Biochemist: The target is an HTH domain protein from Halobacteria, possibly just one domain of it: MQPFTLTRVLCRTDLMRGQITLLKILYERDEPFNRTELAAKLRGEIHQNPERSLTGVLGAFGKRINETEEVPGNPGISAFIKRERIDGETHYILRSEAQKAVENVPVLMERFDEPWQSLLESGTRIEAVDLVPRVDEQSILSDS

The starting design is a 63-residue minibinder: LEELYRKLRAIAEARRAHERMWRNSGGASELTRRTILGFIRQMDARRREYERRIRAARRALGL

Predicted complex (target, then binder):
């Protein structure tokens, strides 16, 4: 799916801390995470709310994707996250299109530059009104 | 209050960029064109929301 449409997913409504944390973890890694590794990393960075599980965060993100009008079908997290089975375990990596979409949202990229402790202590969400896309008109219009 | 005006300016700037893209989008895919319109609608909704917040903030300050 085009990065421009995935950017729409990111900007449509408030980004919650679980979604920001998931995206930061996946964006900063250039190797796949197995499920146990991703779950542990997510819990370690959100431990102030231990009830938030990997399944819950992925489910909420999948729902966000499917509720976005411009997204065709109901792809769920597969629009952003490639899932591969390696040696019988599911592994997760952010798609290149989703990496570009994240980079099109300056306030989200600024949040990624903050230390993890700051994310835990400050307000936990990015309000939708602050989710303003960076626009590269030539790139967007020339994609076929 | 000043922060609200900064955010409103950022929204206006983003909307102008999407307006240019819409004008130049004759050769783009249907998904791209729909996405441009989705962003324009969103920017209009965000502008109205911030205008409401600015009016409320001005009333609270007696302006």
């Amino acid at each position: 799916m085009q990065p421009f449409t995935l950017t729409r997913v990111l900007c449509r409504t408030d980004l919650m801390r679980g979604q920001i944390t998931l995206l930061k973890i996946l964006y900063e890694r250039d190797e796949p995470f197995n499920r146990t590794e991703l779950a542990a990393k997510l819990r370690g960075e959100i431990h102030q709310n231990p009830e938030r599980s990997l399944t819950g965060v992925l489910g909420a993100f999948g729902k966000r994707i499917n509720e976005t009008e411009e997204v065709p079908g109901n792809p769920g997290i597969s629009a952003f996250i490639k899932r591969e089975r390696i040696d019988g375990e599911t592994h997760y990596i952010l798609r290149s299109e989703a990496q570009k979409a994240v980079e099109n949202v300056p306030v989200l990229m600024e949040r990624f530059d903050e230390p993890w402790q700051s994310l835990l202590e400050s307000g936990t969400r990015i309000e939708a009104v602050d989710l303003v896309p960076r626009v590269d008109e030539q790139s967007i219009l020339s994609d076929s | 209050l000043e922060e609200l005006y900064r955010k409103l300016r950022a929204i206006a700037e983003a909307r102008r960029a999407h307006e240019r893209m819409w004008r130049n989008s004759g050769g783009a895919s249907e998904l791209t064109r729909r996405t441009i319109l989705g962003f324009i609608r969103q920017m209009d909704a965000r502008r109205r929301e911030y205008e409401r917040r600015i009016r409320a903030a001005r009333r609270a300050l007696g302006l």

Where do they meet?

Structural biologist: The structures and changes in binding we discuss all come from computation, not measurement. Two binder helices cover a site that includes target F4, R8, C11, V129, P133 and V135, with the target's acidic E69, E70, E127, D130 and E137 offering salt bridges.

Biochemist: The first step is L31K, in binder helix 2. What happens?

Structural biologist: It is predicted to weaken binding greatly. Leucine only grazes target T5 and E70, while lysine rests against target P72. Elsewhere, binder T32, T35 and R41 lose their respective contacts with target F4, T5 and E69, so the cost may lie in unsettling this stretch of helix. Leucine stays.

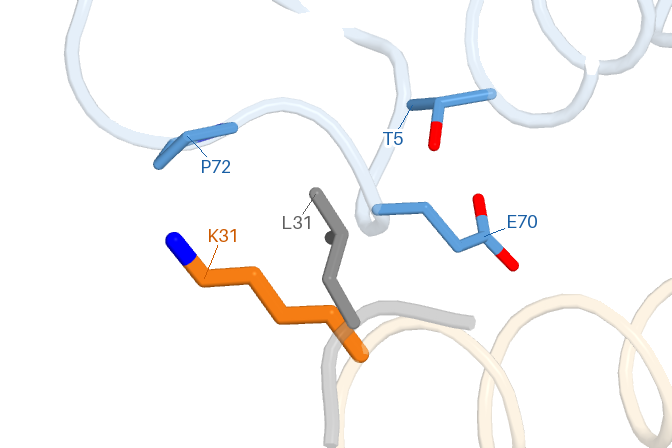
L31K beside target T5, E70 and P72, with the old side chain gray, the new one orange and target residues blue. The close-ups each come from a single predicted structure, whose polar contacts are dashed; the text counts only contacts that most of the models share.

Biochemist: What about N24M in helix 1 with F39Y in helix 2?

Structural biologist: The pair comes out behind in the prediction. Binder F39 nestles among target F4, T7, R8, C11 and P133. Tyrosine adds hydrogen bonds to the target backbone but gives up T7 and C11. Binder position 24 makes only glancing contact either way. A hydroxyl may suit this largely nonpolar spot poorly, though the two mutations aren't separated.

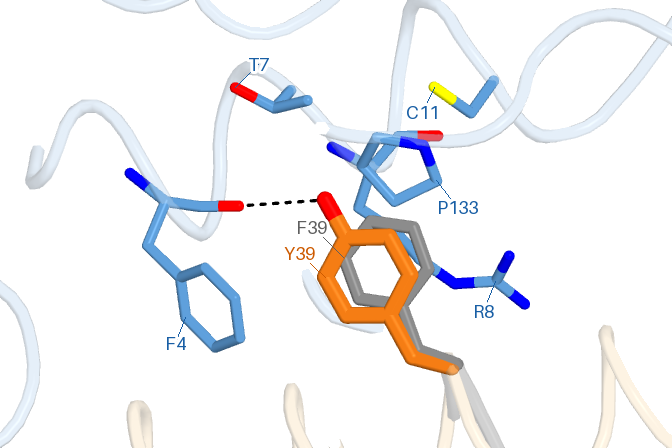
F39Y among target F4, T7, R8, C11 and P133.

Biochemist: And Q42D, in helix 2?

Structural biologist: That is a predicted gain, and it becomes the best design so far. Glutamine hydrogen-bonds to target R8 and the backbone of C11. Aspartate trades those bonds for a salt bridge with R8, which also gains a hydrogen bond to the binder's G38 backbone. A negative charge probably suits this arginine better than a neutral amide does.

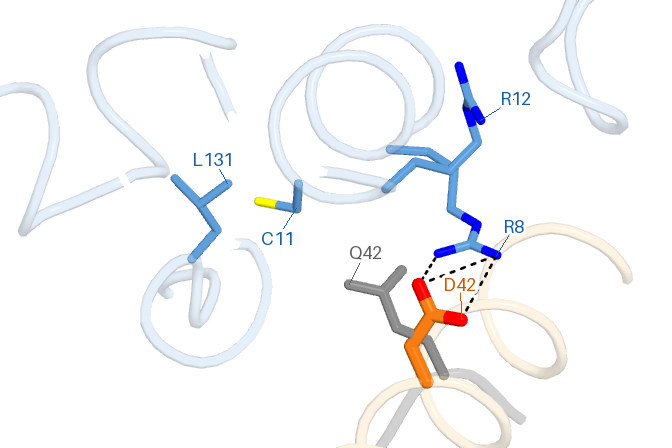
Q42D with target R8, C11, R12 and L131.

Biochemist: On that design, how do K7L in helix 1 and L31F fare?

Structural biologist: They bring a large predicted loss and are dropped. Binder K7 forms a salt bridge with target D130, which leucine cannot replace. Phenylalanine at binder position 31 keeps leucine's contact with target E70 and adds T5 and P72. The missing charge pair, the bulky ring or both could be responsible.

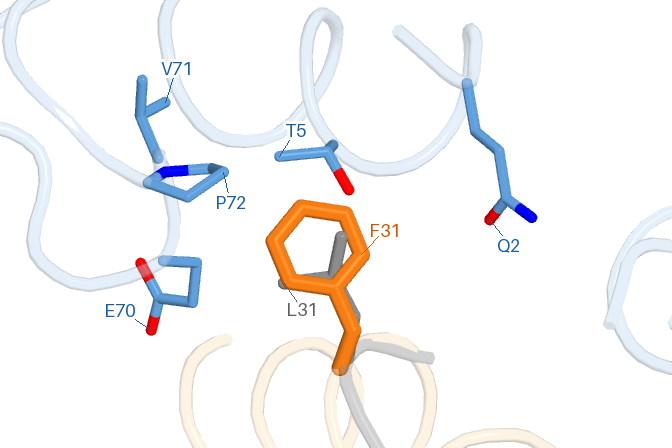
L31F near target Q2, T5, E70, V71 and P72.

Biochemist: What do A17L in helix 1 and R46N in helix 2 do?

Structural biologist: Together they are predicted to strengthen binding, and both carry forward. Leucine lies against target V135, which alanine hardly reaches. Arginine hydrogen-bonds to the target backbone at C11, R12, A128 and L131; asparagine keeps the A128 bond and still touches target V129. Binder N24 also gains a hydrogen bond to target E137. Better nonpolar packing may outweigh the lost bonds, but neither mutation can be credited alone.

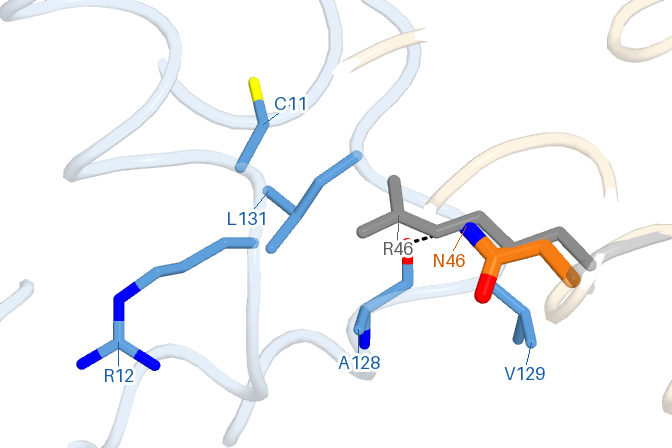
R46N with target C11, R12, A128, V129 and L131.

Biochemist: And M43F, in helix 2?

Structural biologist: It comes out ahead in the prediction and joins the best design so far. Both side chains contact target P133, but a flat, rigid ring plausibly fits against proline better than flexible methionine. Binder L31 and T35 also pick up contacts with target T5 and R8, respectively.

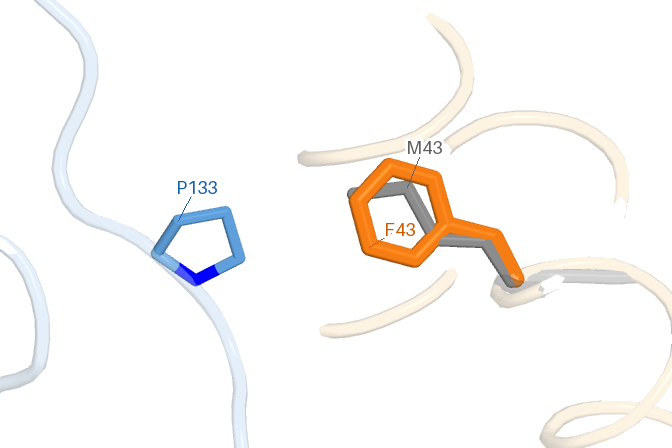
M43F beside target P133.

Biochemist: What does L31Q do?

Structural biologist: Predicted binding is about the same, so leucine remains. Glutamine preserves the contact with target T5 and replaces packing against target E70 with a hydrogen bond to its backbone. This position apparently accepts a neutral polar side chain more readily than lysine.

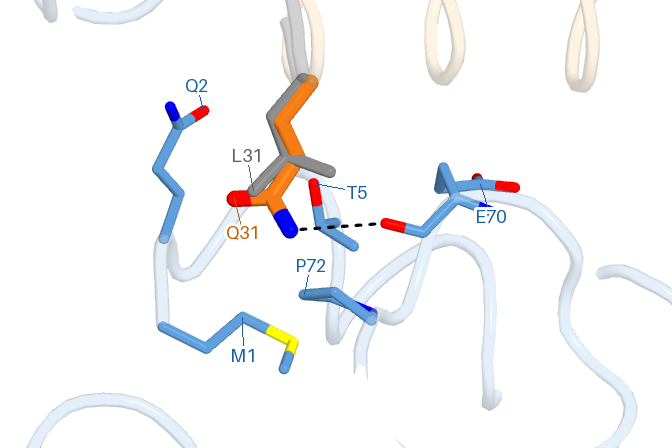
L31Q near target M1, Q2, T5, E70 and P72.

Biochemist: And L31Q combined with G38A, also in helix 2?

Structural biologist: The prediction is level again, and neither is kept. Glutamine behaves as before. Binder G38 hydrogen-bonds to target R8 through its backbone, whereas alanine leans against that residue, perhaps an even trade.

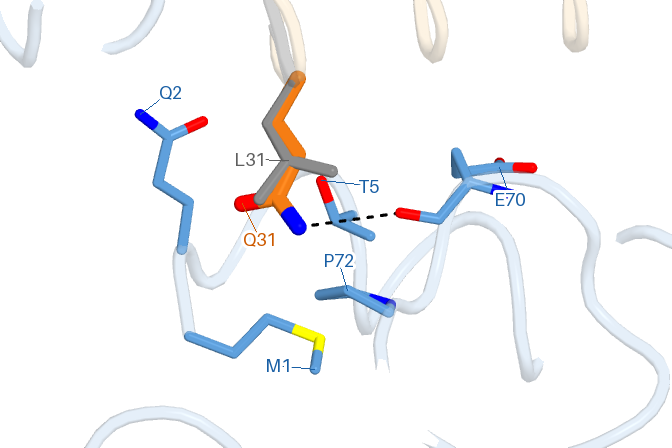
L31Q in this combination, with target M1, Q2, T5, E70 and P72.

Biochemist: How about H18W and M21K, both in helix 1?

Structural biologist: That step falls far behind in the prediction. Tryptophan presses on target F4, P133 and V135, which histidine only brushes. However, binder M21 spans target F4, V135, E137 and I140, and lysine loses F4 and E137 while bonding to the target's D136 backbone. Placing a charge in this greasy patch is a likely cost, although tryptophan's bulk could contribute.

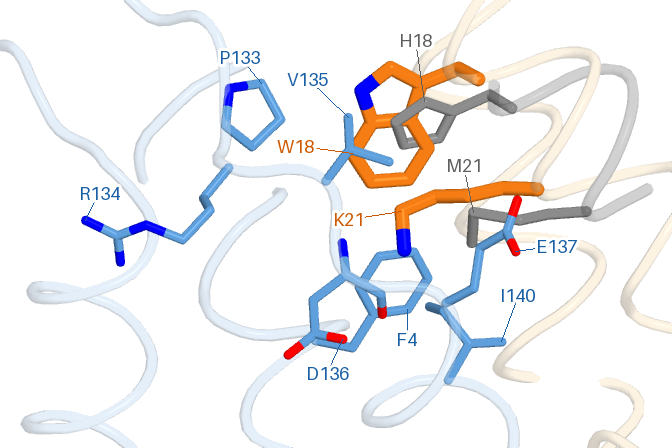
H18W and M21K with target F4, P133, V135, D136, E137 and I140.

Biochemist: What about L17M with Y50T, one on each helix?

Structural biologist: They give a predicted gain and are both retained. Methionine contacts target V135 just as leucine does. Threonine loses tyrosine's hydrogen bond to target D130 and most of its contact with target V129, while binder N46 gains packing against target A128. These contacts don't readily explain the improvement.

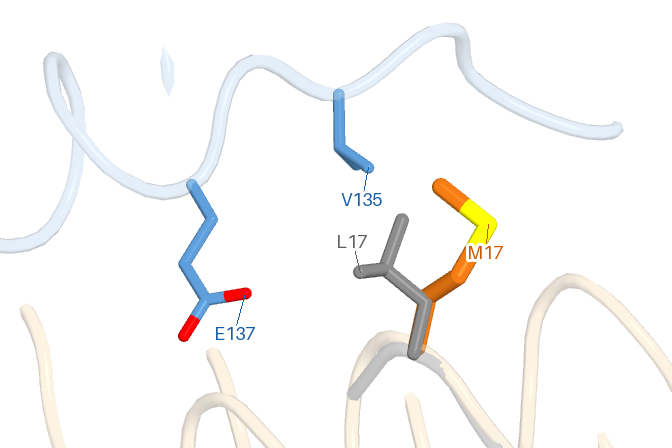
L17M beside target V135 and E137.

Biochemist: And I36T, in helix 2?

Structural biologist: It makes little predicted difference, so isoleucine stays. Both side chains touch target F4, and threonine's methyl group may be enough for that job.

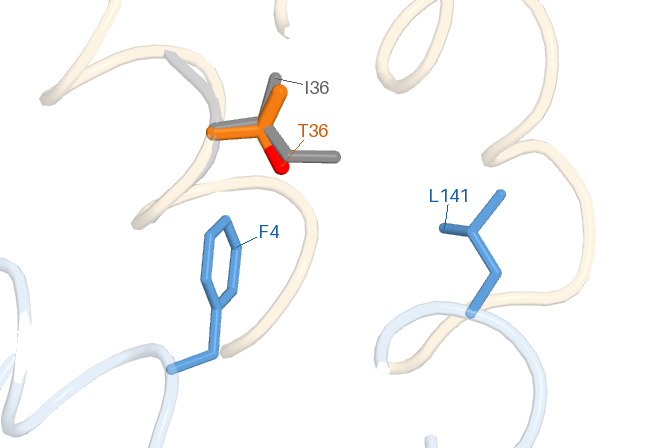
I36T with target F4 and L141.

Biochemist: What happens with I11E, in helix 1?

Structural biologist: It is predicted to weaken binding. Isoleucine skims target V129 and V132, glutamate skims only V129, and binder N46 loses its packing against target A128. Such light contacts explain little, though a carboxylate may be unwelcome beside those valines.

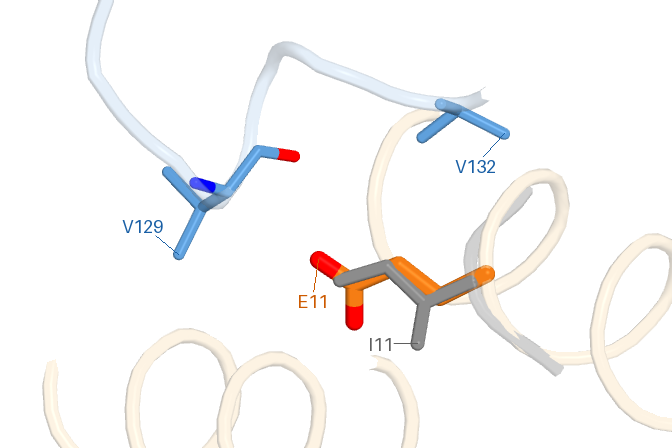
I11E near target V129 and V132.

Biochemist: How does N46K compare with the best design so far?

Structural biologist: It roughly ties in the prediction, and asparagine is kept. Lysine maintains the contacts with target A128 and V129 and adds a hydrogen bond to the target's C11 backbone, while binder F39 loses touch with C11. Those changes may cancel. The tie also suggests that removing a positive charge here doesn't by itself explain the earlier gain.

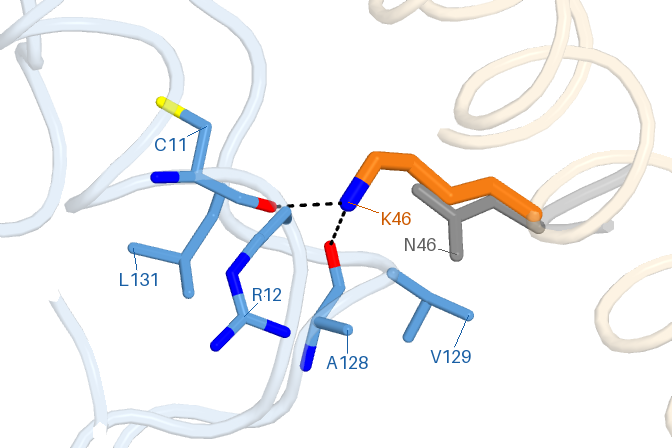
N46K with target C11, R12, A128, V129 and L131.

Biochemist: And N24H in helix 1 with E49Q in helix 2?

Structural biologist: Predicted binding hardly moves, and neither carries forward. Histidine takes over asparagine's hydrogen bond to target E137, and glutamine sits against target V129 as glutamate does. Each seems to fill the same role as the residue it replaces.

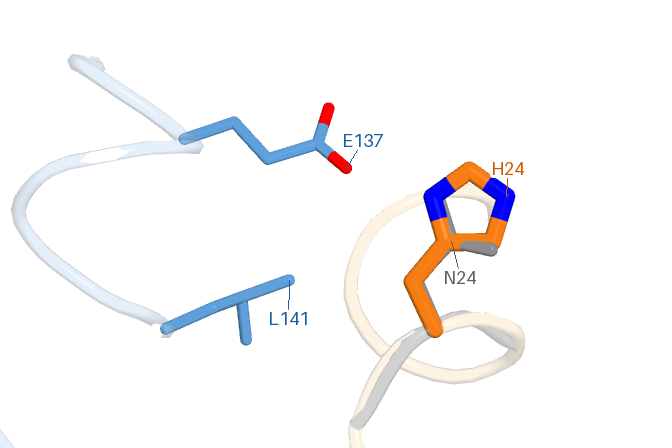
N24H beside target E137 and L141.

Biochemist: What about M21L with N46K?

Structural biologist: There is no clear predicted change, so the best design so far stands. Leucine covers the same target residues as methionine, plus L141, consistent with a patch that accepts either hydrophobic side chain. Lysine again keeps the bond to target A128 and reaches the target backbone at C11, this time also at L131.

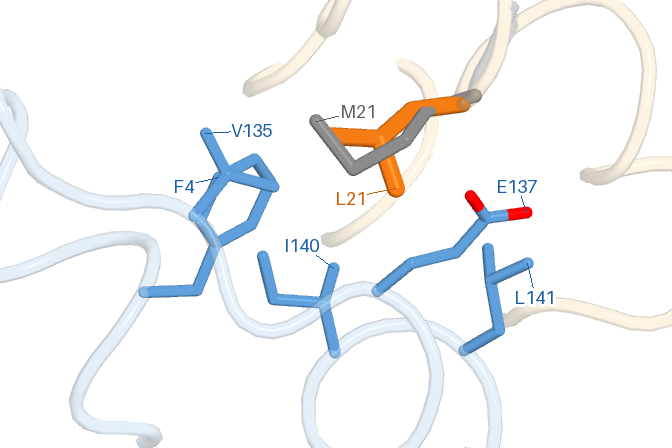
M21L among target F4, V135, E137, I140 and L141.

Biochemist: And T35Y with F39W, both in helix 2?

Structural biologist: The predicted loss is large. Beforehand, binder T35 hydrogen-bonds to target T5, and it shares target F4 and R8 with binder F39. The mutated binder cannot be placed reliably, so its contacts are unknown. Crowding by two larger side chains is plausible, but only an inference.

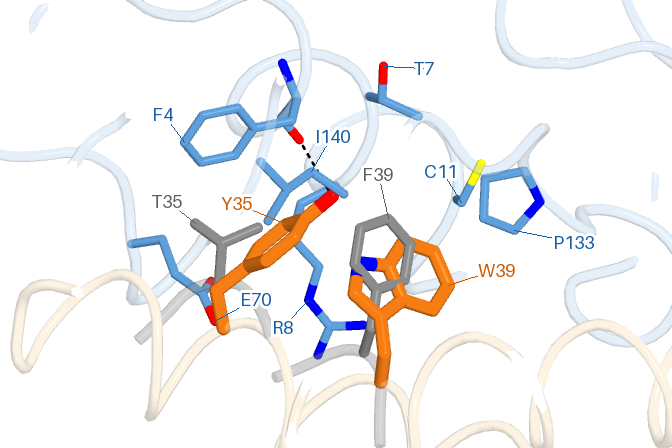
T35Y and F39W with target F4, T7, R8, C11 and P133.

Biochemist: Which design is best overall?

Structural biologist: The one carrying A17M, Q42D, M43F, R46N and Y50T relative to the start: LEELYRKLRAIAEARRMHERMWRNSGGASELTRRTILGFIRDFDANRRETERRIRAARRALGL

It comes out far ahead of the starting design in the prediction, with a confidently modelled interface.

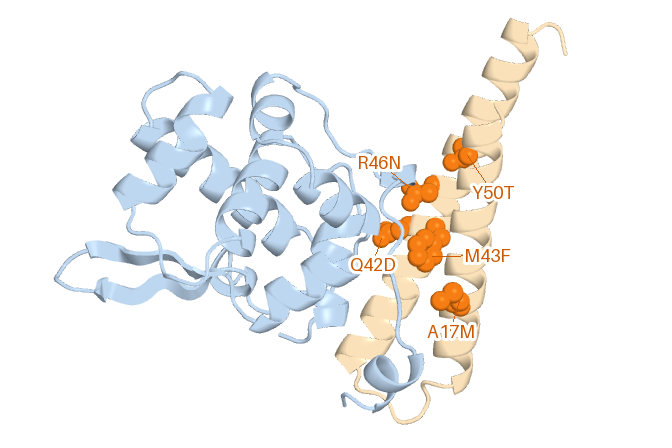
The whole final complex, with the target pale blue, the binder pale orange and side chains that differ from the start as orange spheres.

Biochemist: So what does this target want from a binder?

Structural biologist: The predictions favor a nonpolar core around target F4, P133 and V135. On the binder, that means phenylalanine at 39 and 43, methionine or leucine at 21, and probably one of those two aliphatic residues at 17. Beside that core, they favor aspartate at binder position 42, facing target R8.

The best design also keeps binder T32 and T35 hydrogen-bonded to target Q2 and T5, and pairs binder K7, R20, R41 and R53 with target D130, E137, E69 and E127, respectively. Binder position 46 can reach the target backbone with asparagine or lysine, 31 accepts leucine or glutamine, and 36 accepts isoleucine or threonine.

The predictions argue against lysine at binder position 31 and glutamate at 11. Less certainly, because those mutations come in pairs, they also disfavor a charge at 21, losing the salt bridge at 7, and bulkier rings at 18, 31, 35 or 39.